Side-chain changes in a minibinder against a bacterial isopentenyl-diphosphate Delta-isomerase

The binder covers a surface of bacterial isopentenyl-diphosphate Delta-isomerase made mostly of loops, where prolines and aromatic rings sit among lysines and polar side chains. It is a 66-residue design that meets this surface with a helix and three strands. None of these binders has been made or tested, and all structures and binding effects are predictions.

Target sequence: MEEWDIYDKYRIKKGKVVTRGDTLNADEFHLVIHVAIINSNNQLLIQQRQPFKKGWPNLWDITVGGTAQAGETSQQAAERELFEELGYAFDFTTIRPHFTINFQRGFDDYYILKAEVDLTKLTLQETEVQNVKWAYKDEIVTLIQSKQFIPYHFSVIDMIFDMKDQLGIFSS

Starting binder sequence: GKTLEEYIEEAREVLQEEIEEEFKDDVSNYDVEYYILDSDGKLYLIATAYKDGNMVDAVSVEIELQ

Structure prediction before any mutation:
């Protein structure tokens, strides 16, 4: 049974814990993380969601994502999701999100990693992920346009590729 | 067993729940498209909600053949 910490709109924990699937009250928020892995060829590791997933079935998505469990830091959630969904171990202890997006139900922390991942050595979580591949940015934009990818704003996809080399808003 | 129309109603109810939670809105304000996906010997009804031509949600309901 998956439990989530509840935050207020200022991202301060309220001390309340809910179970996955519970309806959040007004002014209650949870924490989501996303990890994007980009290789030296400027390709993003993308996953295809299982067709039986309740949300966004069978669509392509960025590397991994999920909701932080109660008691987890953002980094702990990112590390756990990456390992659970793809079987890839990476230490997030000293890493901060490259950016955070507020959404209706919470906060969405984005981590961007530069790594060479051997896809043949991954262990895909059968309940979540059916396939993985490396994709260039223009391929991802095409998949969004053809309704085969979760419909992120193109600017979010651009930010992932533009910000892979350093934290912050400057190109250099 | 269930008819196709019954599966469509089920998928629409799932979409309504998510749209209410995420947007505080009614599914009737969205264009919904349905298609059948065959994956690993199982059938799924996929319902996709659009607003102004942009996909805003998609859900899956398993179609049981027996």
């Amino acid at each position: 049974m998956e439990e989530w910490d509840i935050y207020d709109k200022y991202r301060i924990k309220k001390g309340k814990v809910v179970t996955r699937g519970d309806t959040l009250n007004a002014d209650e928020f949870h924490l989501v993380i996303h990890v994007a892995i980009i290789n030296s060829n400027n390709q993003l590791l993308i996953q295809q969601r299982q067709p039986f997933k309740k949300g966004w079935p069978n669509l392509w998505d960025i590397t991994v994502g999920g909701t932080a469990q109660a008691g987890e830091t953002s980094q702990q959630a990112a590390e756990r999701e990456l390992f659970e969904e793809l079987g890839y171990a990476f230490d997030f202890t000293t890493i901060r999100p490259h950016f955070t997006i507020n959404f209706q139900r919470g906060f969405d922390d984005y981590y961007i990693l530069k790594a060479e991942v051997d896809l043949t050595k991954l262990t895909l979580q059968e309940t979540e992920v059916q396939n993985v591949k490396w994709a260039y940015k223009d391929e991802i934009v095409t998949l969004i346009q053809s309704k085969q990818f979760i419909p992120y704003h193109f600017s979010v996809i651009d930010m992932i590729f533009d910000m892979k080399d350093q934290l912050g808003i400057f190109s250099s | 067993g269930k008819t196709l129309e019954e599966y469509i109603e089920e998928a629409r109810e799932v979409l309504q729940e998510e749209i209410e939670e995420e947007f505080k809105d009614d599914v009737s304000n969205y264009d919904v498209e349905y298609y059948i996906l065959d994956s690993d010997g199982k059938l799924y009804l996929i319902a996709t909600a659009y607003k102004d031509g942009n996909m805003v949600d998609a859900v899956s309901v398993e179609i049981e053949l027996q």

Each step is compared with the reference, meaning the best design so far. Substitutions always refer to the binder.

Step 1 is V14I+E18Y, in the helix. Val14 packs against the target's Lys54, which Glu18 only grazes. Should the binder carry this pair, its affinity is predicted to fall. Ile14 has no steady contact and Tyr18 still only grazes the lysine, so the likely cost is lost packing with nothing to replace it.

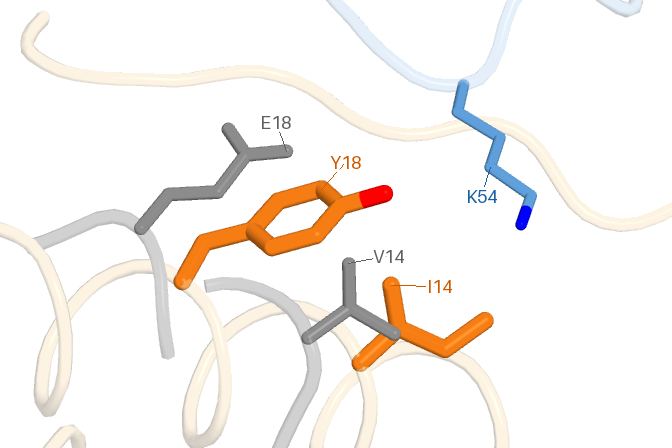
V14I and E18Y near the target's Lys54, with old side chains gray, new ones orange and target residues blue. Each close-up shows one of several predicted models, with close polar atoms joined by dashes; the text goes by what most predictions agree on, which may be fewer bonds.

Step 2 is E17D+S60A. Glu17 in the helix brushes the target's Lys54, while Ser60 on strand 3 hydrogen bonds to the backbone of target Pro51 and packs on Pro57. With both installed, the design is predicted to be an inferior binder. Asp17 loses touch with the target. Ala60 keeps the packing but has no hydroxyl for the hydrogen bond, a plausible cause of the decline.

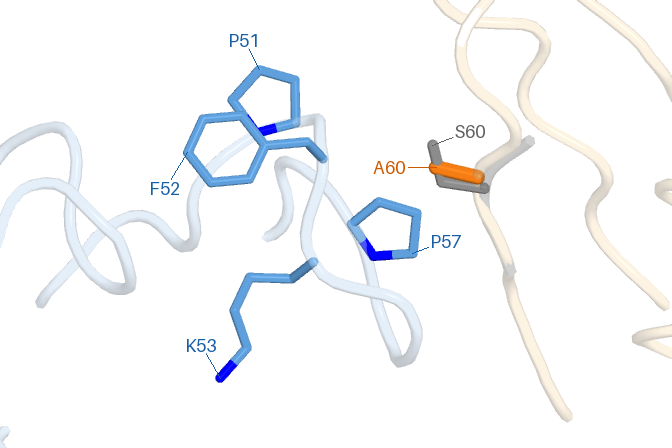
S60A beside target Pro51, Phe52, Lys53 and Pro57.

Step 3, Y50R+S60D, replaces Tyr50, which packs from strand 2 against the target's Lys147, along with the hydrogen-bonding Ser60. Owing to this pair, the modelled complex weakens sharply. No reliable binding pose emerges. Arginine could repel the lysine, and aspartate cannot normally donate a hydrogen bond to a backbone carbonyl, so either may be responsible.

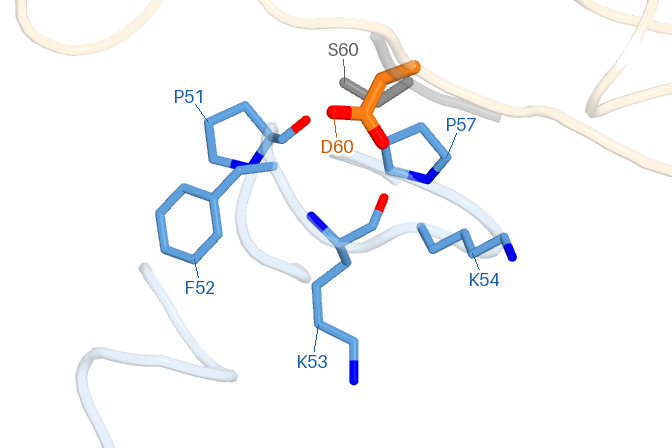
S60D, with the variant laid onto the earlier pose, near target Pro51, Phe52, Lys53, Lys54 and Pro57.

Step 4 is I46R+Y50F, both on strand 2, where Ile46 rests on the target's Pro57 and Tyr50 on its Lys147. After these substitutions, the binder is expected to bind far more loosely. Its placement on the target becomes uncertain. A long, charged arginine at a nonpolar contact seems more disruptive than removing a hydroxyl, though the two are not tested separately.

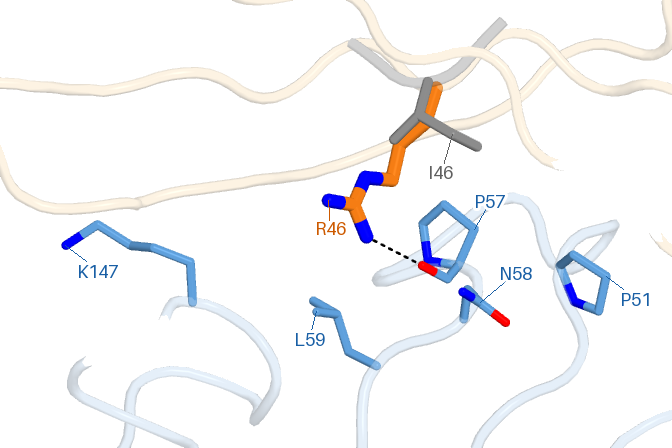
I46R among target Pro51, Pro57, Asn58, Leu59 and Lys147.

Step 5 is E22Y, at a helix position that only skims the target's Gln104 and Arg105. Should the binder carry it, predicted affinity holds roughly steady. Tyr22 skims target Lys54 and Gly55 instead, apparently trading one marginal contact for another, and is not kept.

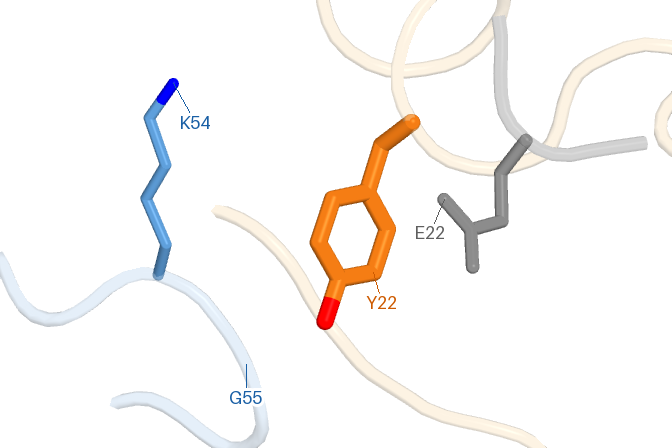
E22Y near target Lys54 and Gly55, with the old binder laid onto the new pose.

Step 6, E17A, removes the helix glutamate that brushes the target's Lys54. With it installed, the design is predicted to be a roughly equivalent binder. Ala17 makes no steady contact, and the reference stays unchanged. Glu17 seems dispensable, which points toward S60A as the problem in step 2, although aspartate and alanine need not behave alike at position 17.

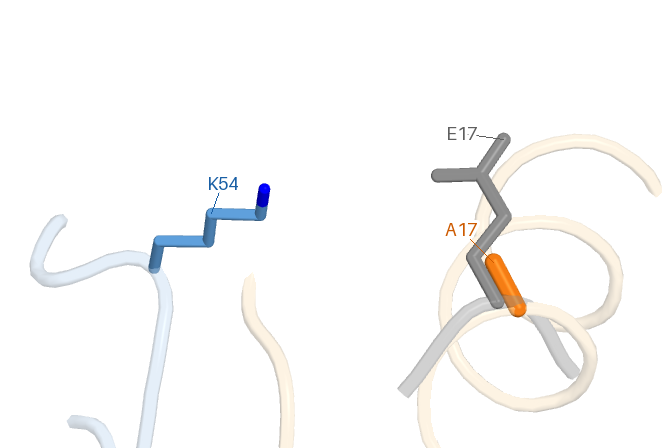
E17A near target Lys54.

Step 7 is R12K+S39H. Arg12 in the helix has no steady target contact, and Ser39 on strand 1 packs against target Pro51. Owing to this pair, the modelled complex strengthens, and it becomes the reference. Lys12 stays clear of the target, while His39 keeps the Pro51 contact and also reaches Gln130. The ring's longer reach is a likely explanation, though R12K may contribute.

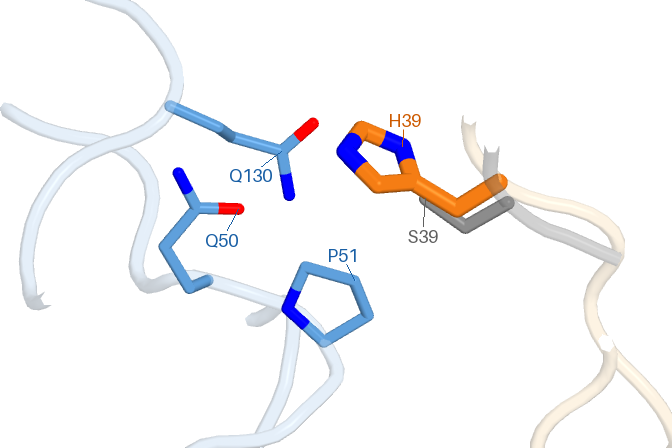
S39H beside target Gln50, Pro51 and Gln130.

Step 8 is V56L, on strand 3, where the valine lightly touches the target's Trp56. After this substitution, the binder is expected to bind more loosely. Leucine touches the tryptophan just as lightly, so the contacts do not explain the result. Valine's greater preference for strands might.

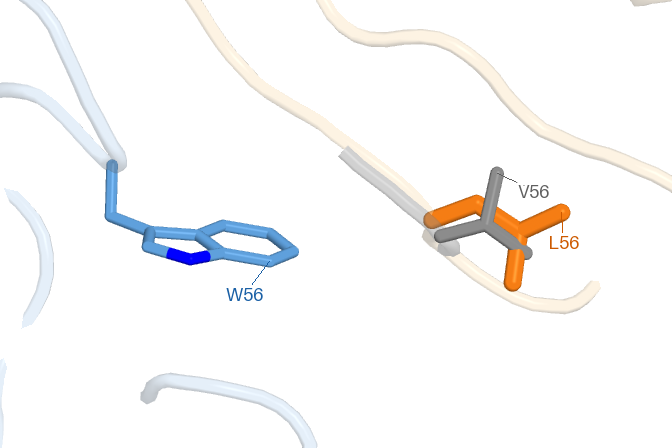
The binder's V56L next to the target's Trp56.

Step 9 is H39G+I46T. His39 lies against target Pro51 and Gln130, and Ile46 against Pro57. Should the binder carry both substitutions, its predicted affinity falls steeply. The variant has no dependable pose. Glycine removes a side chain and threonine is smaller and more polar than isoleucine, so two packing sites are probably compromised at once.

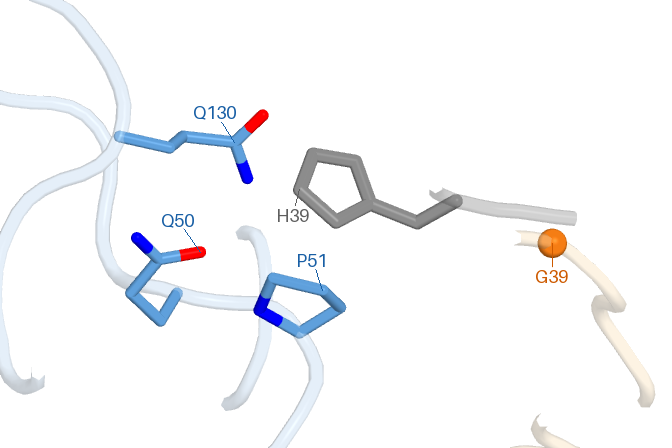
H39G, with the variant laid onto the earlier pose, near target Gln50, Pro51 and Gln130.

Step 10 is M55I+D57Y, on strand 3. Met55 nestles among the target's Trp56, Leu59, Lys147 and Pro151, while Asp57 grazes Trp56. With this pair installed, the design is predicted to be a far inferior binder. Tyr57 packs on the tryptophan, but Ile55 misses Leu59, and the binder's His39 loses Gln130. A shorter, branched residue may fill the methionine's site poorly, or the bulky tyrosine may shift the binder.

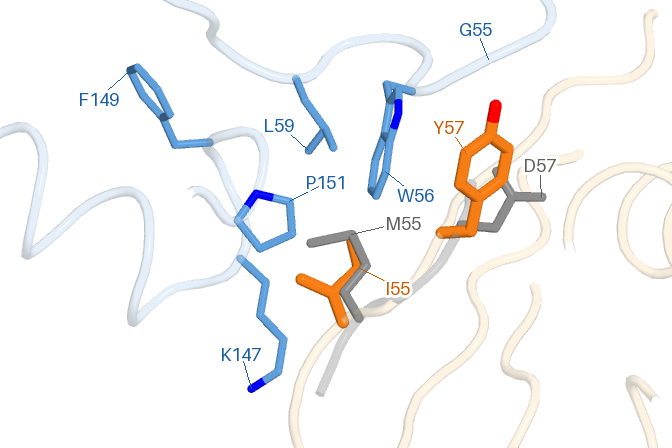
M55I and D57Y near target Gly55, Trp56, Leu59, Lys147, Phe149 and Pro151.

Step 11, Y35F+M55E, changes that same methionine along with Tyr35, which brushes the target's Asn58 from strand 1. Owing to these substitutions, the modelled complex weakens greatly. Phe35 has no steady contact and Glu55 retains only Trp56. The binder's Tyr50 packing and Gly53 backbone hydrogen bond to target Lys147 both disappear, although His39 gains a hydrogen bond to Gln130. A carboxylate probably suits this largely nonpolar site badly, even with a lysine nearby.

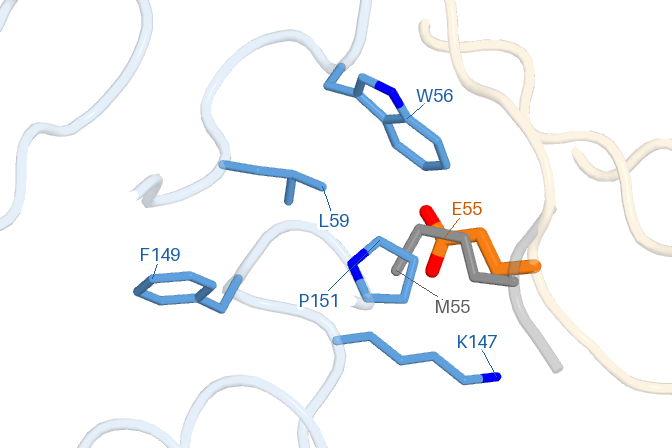
M55E among target Trp56, Leu59, Lys147, Phe149 and Pro151.

Step 12 is A49V+D57S. Ala49 on strand 2 has no steady target contact, and Asp57 grazes target Trp56. After these substitutions, the binder is expected to bind tighter, and it becomes the reference. Neither new residue adds a contact, but others rearrange. The binder's Tyr35 hydrogen bonds to target Asn58, Ile46 moves from Pro57 to Asn58, Ala58 picks up Pro57, and Glu21 loses its salt bridge to Arg105. The effect looks indirect, perhaps because valine and serine suit strands better than the residues they replace.

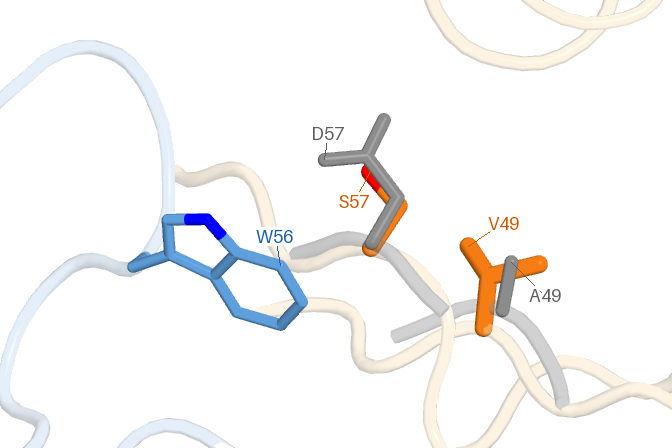
A49V and D57S, shown with target Trp56.

Step 13 is L37I, on strand 1, where the leucine packs against the target's Pro51 and Asn58. Should the binder carry it, predicted affinity stays about level. Isoleucine touches both more lightly, which suggests some tolerance in shape here, and the reference keeps leucine.

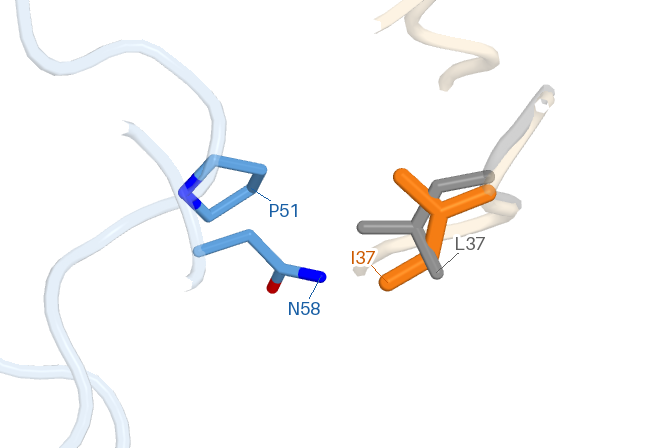
L37I beside target Pro51 and Asn58.

Step 14 is H39S+A58M. In the current reference, His39 hydrogen bonds to the target's Gln50 and packs on Pro51 and Gln130. Ala58 on strand 3 forms a backbone-to-backbone hydrogen bond with target Trp56 and packs on it and Pro57. With this pair installed, the design is predicted to be a much poorer binder. Ser39 barely reaches Pro51 and Gln130. Met58 keeps alanine's contacts and adds Leu59, but the binder's Tyr35 and Gly53 hydrogen bonds and its Ile46 packing are lost. The extra bulk may pry the sheet away, compounding the loss of histidine.

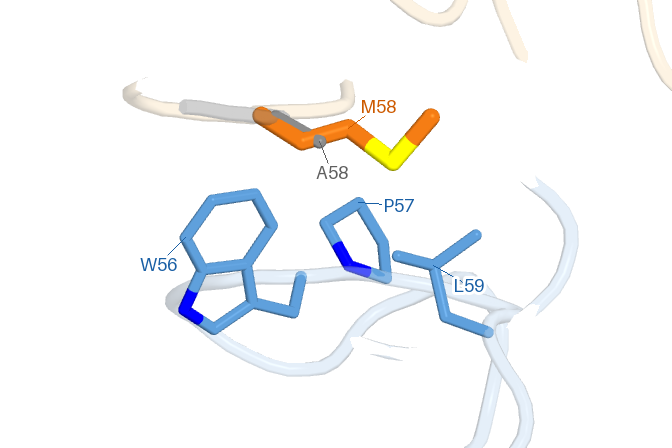
A58M against target Trp56, Pro57 and Leu59.

Step 15 is Y50L, replacing the strand 2 ring that lies on the target's Lys147. Owing to this substitution, the modelled complex strengthens, and it becomes the reference. Leucine packs on the same lysine, while the binder's Gly53 hydrogen bond and Ala58 contact with target Pro57 drop out. The contacts alone do not explain the gain, though a compact aliphatic group may fit the lysine's hydrocarbon stem better.

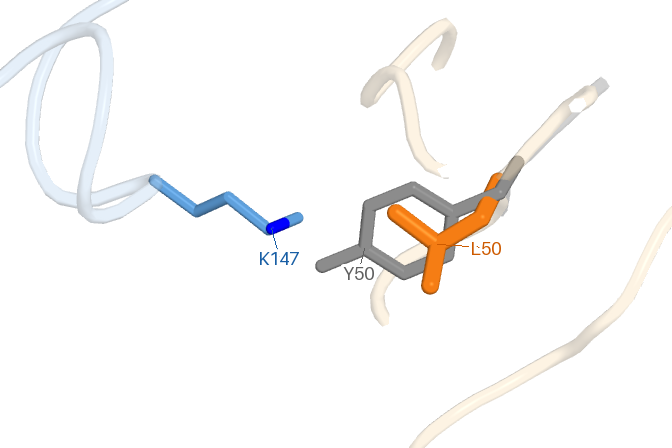
Y50L against target Lys147.

Step 16 is Y44I+L50Y, on strand 2. Tyr44 covers the target's Pro51 and Phe52, and Leu50 rests on Lys147. After these substitutions, the binder is expected to bind more loosely. Tyr50 still meets Lys147, but Ile44 keeps only Phe52. The binder's Leu37 and Ile46 leave target Asn58, and His39 leaves Gln130. New contacts from Glu18 to target Lys54 (a salt bridge), His39 to Phe52 and Ile46 to Pro57 apparently do not compensate. Since this also reverses step 15, Y44I cannot be blamed alone.

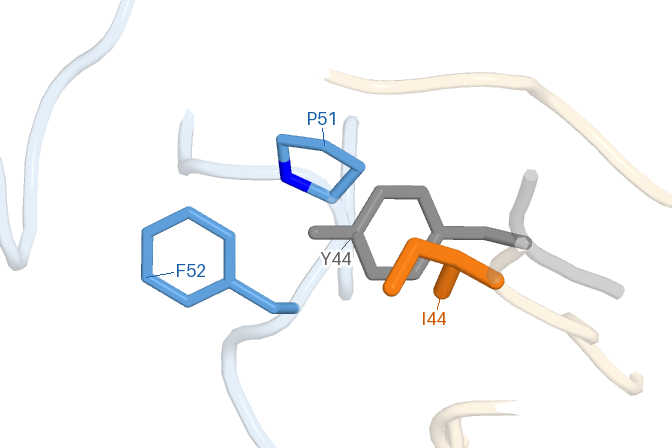
Y44I beside target Pro51 and Phe52.

The best design overall is the step 15 reference, carrying R12K+S39H+A49V+Y50L+D57S. It is predicted to bind far better than the starting design, with a confidently modelled interface.

Final binder sequence: GKTLEEYIEEAKEVLQEEIEEEFKDDVSNYDVEYYILDHDGKLYLIATVLKDGNMVSAVSVEIELQ

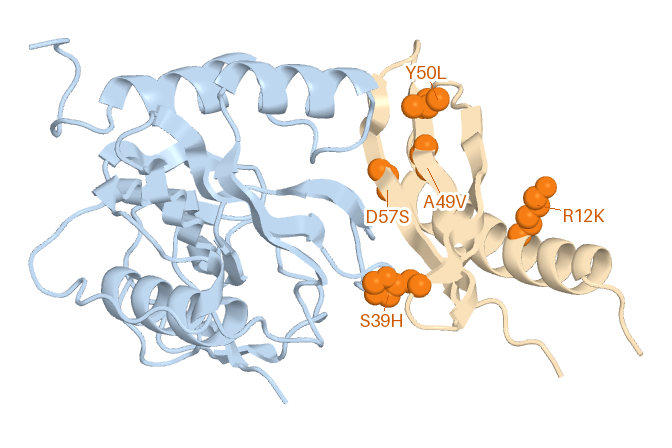
The final complex, with the target pale blue, the binder pale orange and side chains that differ from the start as orange spheres.

The predictions favor a binder whose strands carry the interface. Around the target's Pro51, they favor histidine at binder position 39, reaching Gln50 and Gln130, leucine or isoleucine at 37, and the tyrosine ring at 44. Target Asn58 is served by the hydroxyl of Tyr35 and the nonpolar Ile46. Strand 3 appears to need a long, flexible methionine at 55, a small alanine at 58 whose backbone bonds to target Trp56, and a serine hydroxyl at 60 for the Pro51 backbone. Leucine is preferred to tyrosine at 50, and valine to leucine at 56. Val49 and Ser57 are favored as a pair.

Extra bulk on the helix brings no predicted gain. The things to avoid, judging mostly from paired substitutions, are charges at 46, 50, 55 or 60, smaller side chains at 39 or 46, and a large one at 58.